# A minibinder against a RanBP2-type domain-containing protein

The surface this binder covers joins a helical face of the target to neighboring loops that carry aromatic and charged side chains. The target is a RanBP2-type domain-containing protein from Aeromonadales, possibly a single domain of it, and the binder is a helical minibinder of 83 residues.

Target sequence: MSDWRPVFEAANSLEAHTLKGALESRGVAVQLKGEALAGALGELPMDVARVTLLVQAPDWPRAREFVQAYQQKSHRTWHCGRCGEENDASFEICWRCGGGPEEL

Starting binder: HHLSKKEFLNLLTKALIISAQIIIKKAAEEKASKKEKRKLLREFRRAFIRASKKDPYIKKYYNEAMKLFIQALGLLNFILGPN

A model of the two together, with the target as the first chain:
Amino acid sequence: MSDWRPVFEAANSLEAHTLKGALESRGVAVQLKGEALAGALGELPMDVARVTLLVQAPDWPRAREFVQAYQQKSHRTWHCGRCGEENDASFEICWRCGGGPEEL
Amino acid sequence: HHLSKKEFLNLLTKALIISAQIIIKKAAEEKASKKEKRKLLREFRRAFIRASKKDPYIKKYYNEAMKLFIQALGLLNFILGPN
């Protein structure tokens, strides 16, 4: 019997749907709570303030580990050697010019 | 088309979500290497840059559109990053 448990509360739809896709690619079924009501009213749901990710009970431990790692990502930064732009530590490429960190 | 700011940003959000989910699924299904993941990230970025040169709404609401793009790219970087 399905037992949907909350694992993470996303700040917006972009975060919610992107993390949902990531968990699904790892074999974890995800339901979203909050966004469907906004969409069901025919409105574009961009301004839904909070969207809850729900997973089935057996998947909860590994889903929780994934979202905890996401929540704990470093706020350290690096500067692109090509264009000088500041990037969060998680960025594998510069968001402004597409250069990699190995470009000194 | 005569979109409001809110309508435009909602459509952009949906497009970014769809693009991001396609990339996540492709990377997982193909068991993409780190080099292949970086290529996908660069292609995602390039697609946005191309759209920004052609879409008057991205130009009109550039700061807001850029914030959404940077958020989407950051999520993809985390999700595709193996470490």

Every structure and binding effect described here is computed, not measured. Mutations are always in the binder, and each trial is made from and compared with the running best, initially the starting design.

## The target's M46 loop, L14 helix and W95 loop

Trial 1, N10D in helix 1, is predicted to be harmless. The asparagine has no stable contact, and the aspartate only grazes target M46, so the new charge has little to act on. The running best is unchanged.

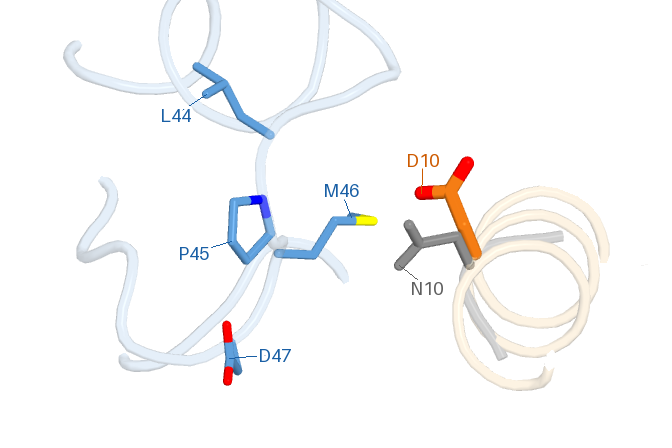
N10D beside target L44, P45, M46 and D47, with the old side chain gray, the new one orange and target residues blue. Here and below, any dashes link polar atoms that lie close in one sampled model; the text follows the consensus of the predictions, so the two can differ.

Trial 2 combines L73M and L75Q in helix 4, and computed binding goes down. Methionine keeps position 73 against target F91 but trades W95 for I93. L75 nestles among target L14, E15, T18, L19 and Y70, whereas glutamine reaches only E15 and T18, hydrogen bonding to both. Lost hydrophobic packing is a likely cost, though this trial cannot separate the mutations.

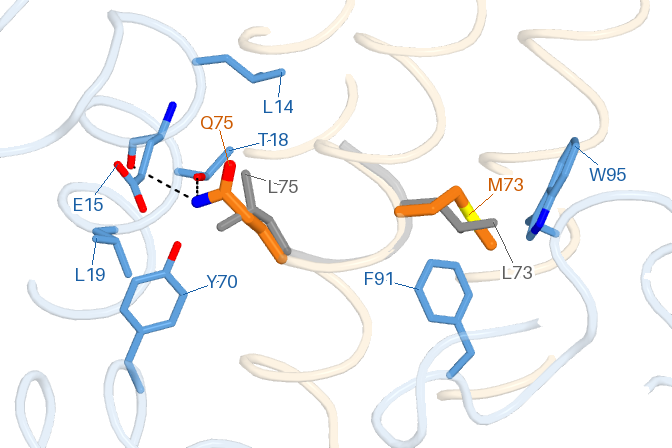
L75Q and L73M with target L14, E15, T18, L19, Y70, F91 and W95.

In trial 3, I17R and R45W together are predicted to be very harmful. I17, in helix 1, lies against target L14 and H17, while R45, in helix 2, hydrogen bonds to the backbone of target W95 and R96. The mutant cannot be placed confidently on the target. Burying a charge or losing those bonds could each be responsible.

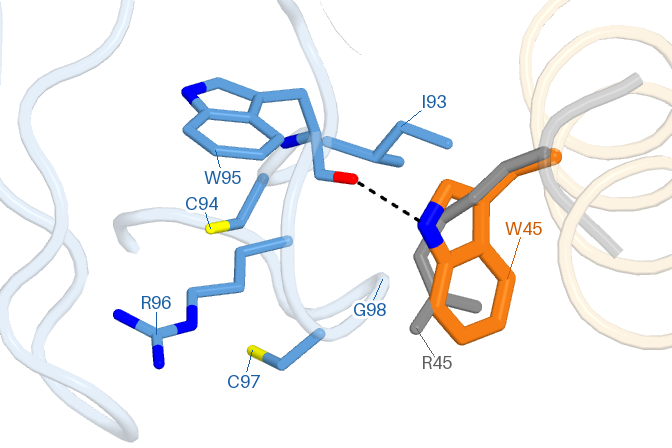
R45W with the target loop from I93 to G98.

Trial 4, L16V with F69I, is predicted to bind far worse. Either residue at 16 only brushes target L14, and isoleucine loses F69's faint contact with target W95. Elsewhere, binder T13, L41 and R42 lose contacts. The direct changes hardly explain so large a drop; smaller, beta-branched side chains may unsettle the binder's helices.

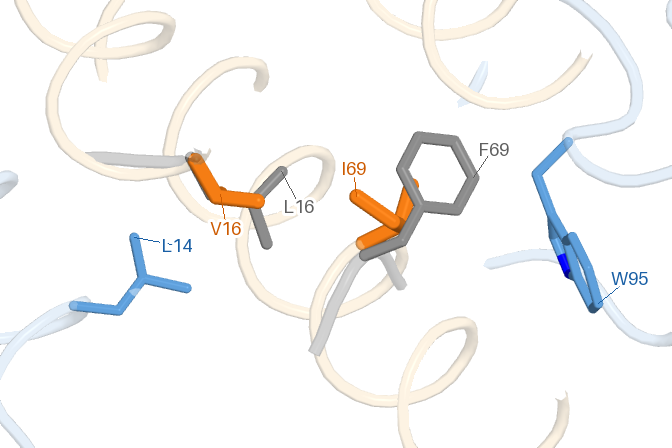
L16V and F69I with target L14 and W95.

Trial 5 makes L75Q alone and comes out behind in the prediction. Glutamine again hydrogen bonds to target T18 while giving up L14, L19 and Y70. This mutation is thus enough to lower predicted binding, probably because a polar bond cannot repay the loss of leucine's fit in a largely nonpolar pocket.

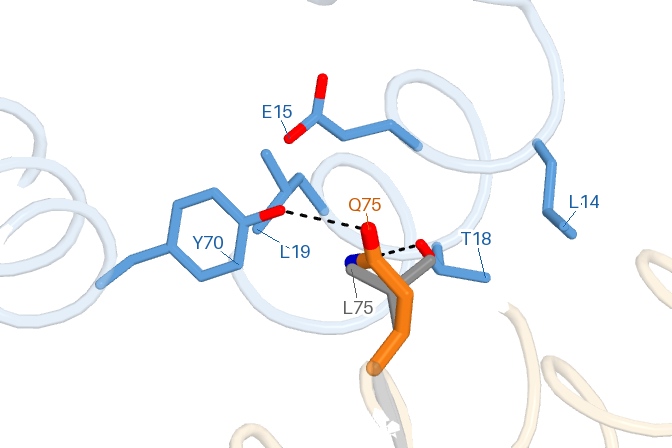
L75Q among target L14, E15, T18, L19 and Y70.

## Along binder helices 1 and 2

With A28K in trial 6, computed binding falls. Lysine leans on target S25, which alanine scarcely reaches, and binder L68 loses target M46. That same loss accompanies the harmless trial 1, so the contacts leave this result unexplained.

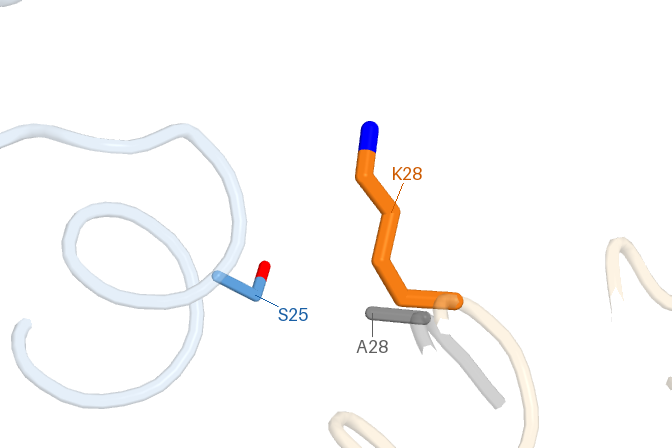
A28K next to target S25.

Trial 7, N10L, is predicted to be harmful. Leucine only skims target P45 and M46, and nearby binder T13 loses target L14. Unlike asparagine or aspartate, a hydrophobic group may sit poorly here with so little surface to bury it.

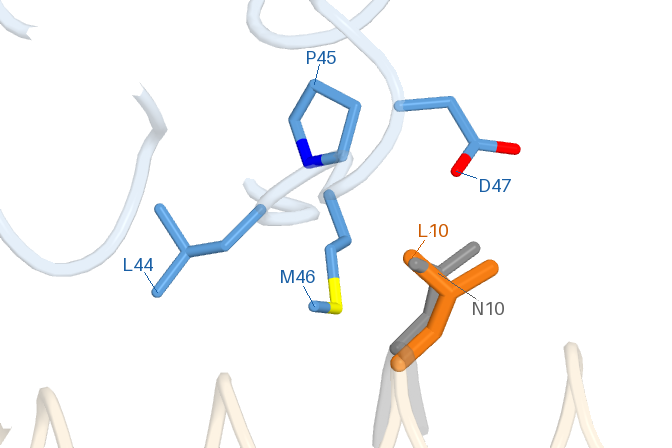
N10L beside target L44, P45, M46 and D47.

Trial 8 pairs R42G with L73Q and is predicted to bind worse. R42 rests on target I93 and hydrogen bonds to the backbone of G98, and L73 covers target F91 and W95. Neither replacement holds a contact, the binder shifts, and its R38 loses a salt bridge to target E92. Glycine may weaken helix 2, and glutamine may suit the aromatic patch poorly.

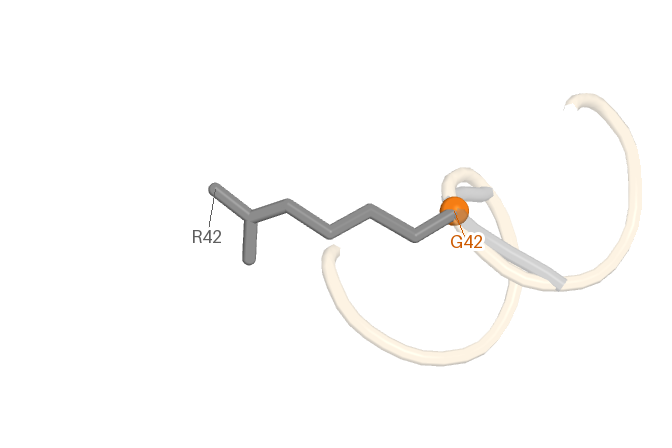
R42G with the old binder laid onto the new pose, and no target residue near enough to draw.

Computed binding also drops in trial 9, with I24S. Isoleucine lightly touches target T18, G21, A22 and S25; serine keeps none of these, and binder Q21 loses its hydrogen bond to the backbone of target H17. The larger side chain may help seat helix 1. The starting design remains the running best.

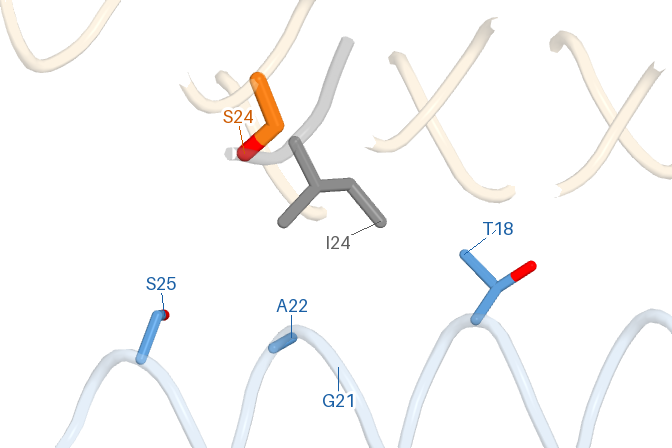
I24S facing target T18, G21, A22 and S25.

## Binder helix 4 and its neighbors

Trial 10 introduces M66R and N77S, and the pair is predicted to be helpful. Arginine keeps methionine's contact with target W95 and adds a salt bridge to E85. Serine stays against target F91 but drops asparagine's hydrogen bond to the E92 backbone. Binder F48, I49 and F69 now close around target W95, while L41 and R42 lose their contacts. The salt bridge and better enclosed tryptophan plausibly explain the gain, though neither mutation is tested alone. Both enter the running best.

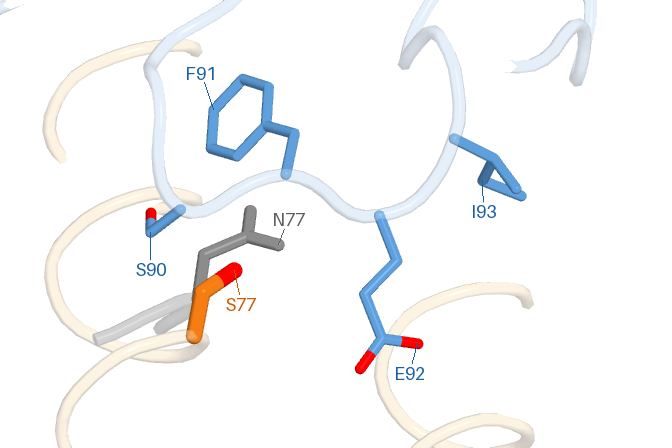
N77S with target S90, F91, E92 and I93.

Trial 11, I70L, leaves computed binding about level and is not kept. Both side chains lie against target F91 and W95, suggesting that hydrophobic bulk matters more here than exact branching.

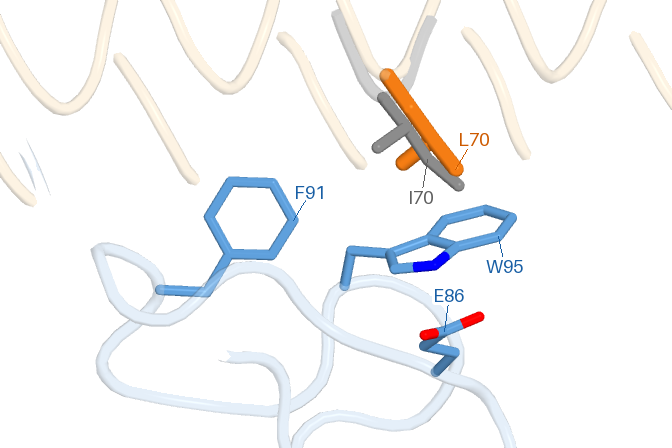
I70L with target E86, F91 and W95.

F78R, in trial 12, comes out behind in the prediction. Phenylalanine spans target F66, A69, Y70 and K73. Arginine retains Y70 and K73, adding a hydrogen bond to K73 through its backbone and a salt bridge to target D88, but it abandons F66 and A69. As at position 75, polar gains apparently fail to replace nonpolar packing.

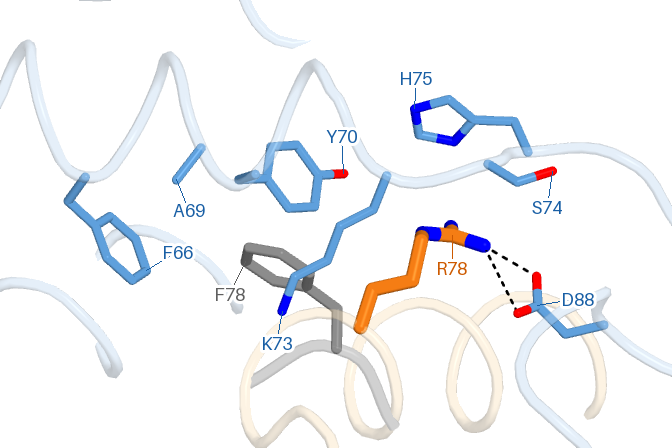
F78R with target F66, A69, Y70, K73 and D88.

Trial 13, F48M with A72I, is predicted to be harmless. Methionine takes over the contact with target W95, and isoleucine extends alanine's reach from target L14 to T18. Binder Y62 gains hydrogen bonds to target E85 and R96, while R38 loses its salt bridge. Gains and losses may cancel, and neither mutation is retained.

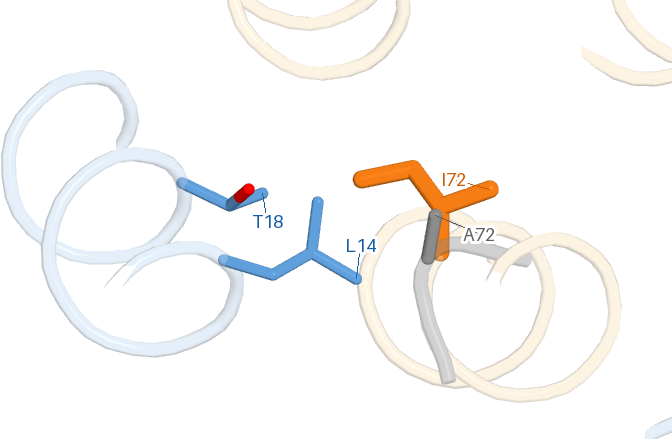
A72I with target L14 and T18.

In trial 14, N10Y and I79D send computed binding sharply down. In the running best, N10 hydrogen bonds to the backbone of target M46; tyrosine instead lies on L44 and P45. Aspartate at 79 keeps target A22 and forms a salt bridge with R26, but loses isoleucine's contact with T18. A charge at this nonpolar site may be costly, although the tyrosine could also contribute.

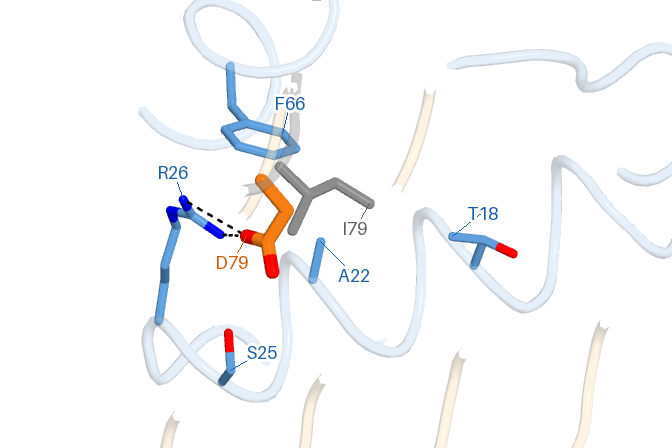
I79D with target T18, A22, S25, R26 and F66.

## The rim of the interface

Trial 15, P82Y in the binder's C-terminal loop, is predicted to bind better. Proline has no lasting contact, whereas tyrosine lies against target R26, F66 and A69 and hydrogen bonds to R26 through its backbone. The ring probably extends the patch that binder F78 already covers. P82Y joins the running best.

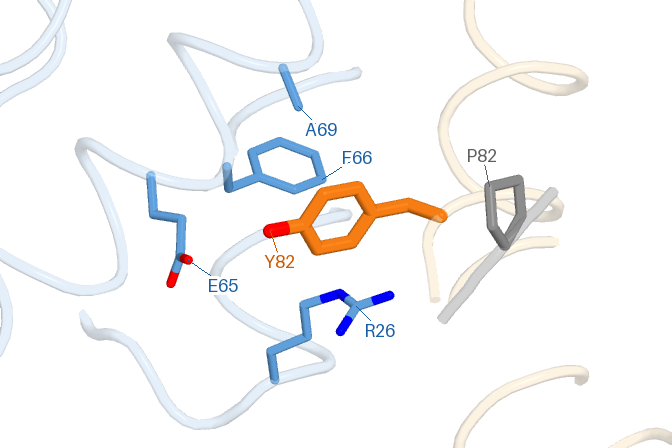
P82Y with target R26, E65, F66 and A69.

Trial 16 repeats N10D on this new background, again with little change in the prediction. Asparagine now only grazes target G42, E43, L44 and M46, and aspartate makes no stable contact. There seems to be little to lose, and the running best stands.

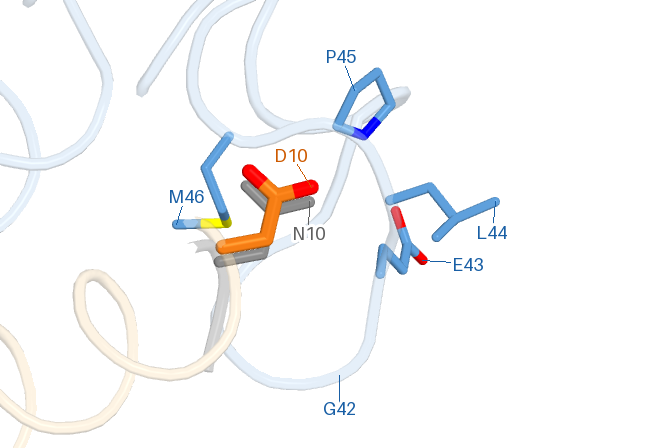
N10D beside the target loop from G42 to M46.

I49W, in trial 17, is predicted to be harmless and is not kept. Tryptophan preserves isoleucine's contacts with target W95 and R96 and adds a hydrogen bond to the W95 backbone. However, binder F48 loses target W95 and binder R66 loses its salt bridge, so the larger ring may simply exchange one set of interactions for another.

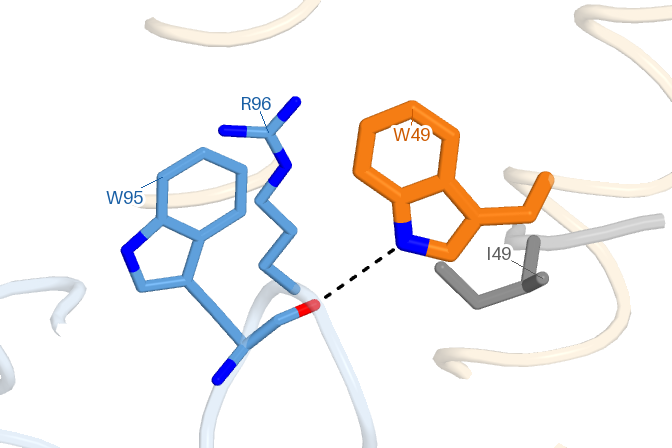
I49W with target W95 and R96.

Trial 18, G81F at the end of helix 4, leaves computed binding about the same and is also set aside. Phenylalanine reaches target E92, where glycine has no contact, while binder F48 and I49 lose target W95 and the R66 salt bridge disappears. A glutamate probably offers a ring less than the surface under binder Y82 does.

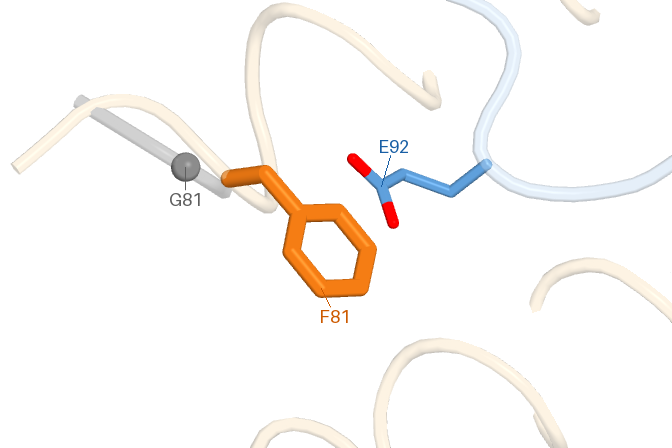
G81F next to target E92.

## The whole interface

The best design overall comes from trial 15 and carries M66R, N77S and P82Y. It is predicted to bind far better than the starting design, with a confidently modelled interface.

Final binder: HHLSKKEFLNLLTKALIISAQIIIKKAAEEKASKKEKRKLLREFRRAFIRASKKDPYIKKYYNEARKLFIQALGLLSFILGYN

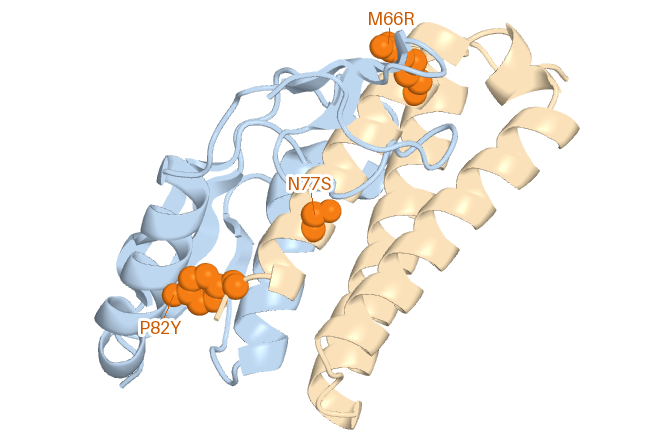
The final complex, with the target pale blue, the binder pale orange and side chains that differ from the start as orange spheres.

The predictions favor a hydrophobic helix 4 that spans two patches. On the target's helical face, they favor leucine at binder position 75 between target L14, L19 and Y70, and aromatic rings at 78 and 82 over target F66 and A69. Binder I17, I24 and I79 supply nonpolar support, although only I24 is tested alone.

Around target F91 and W95, the predictions favor nonpolar side chains at binder positions 48, 49, 69, 70 and 73, with some freedom at 48, 49 and 70. The favored design borders this patch with binder R38 paired to target E92, R45 bonded to the target's W95 backbone, and R66, introduced with S77, paired to target E85. Binder position 10 does best with a small polar or acidic residue.

Above all, the predictions argue against trading hydrophobic packing for polar contacts, as at 75 and 78. They also disfavor leucine at 10, serine at 24, lysine at 28, and shrinking L16 and F69 together.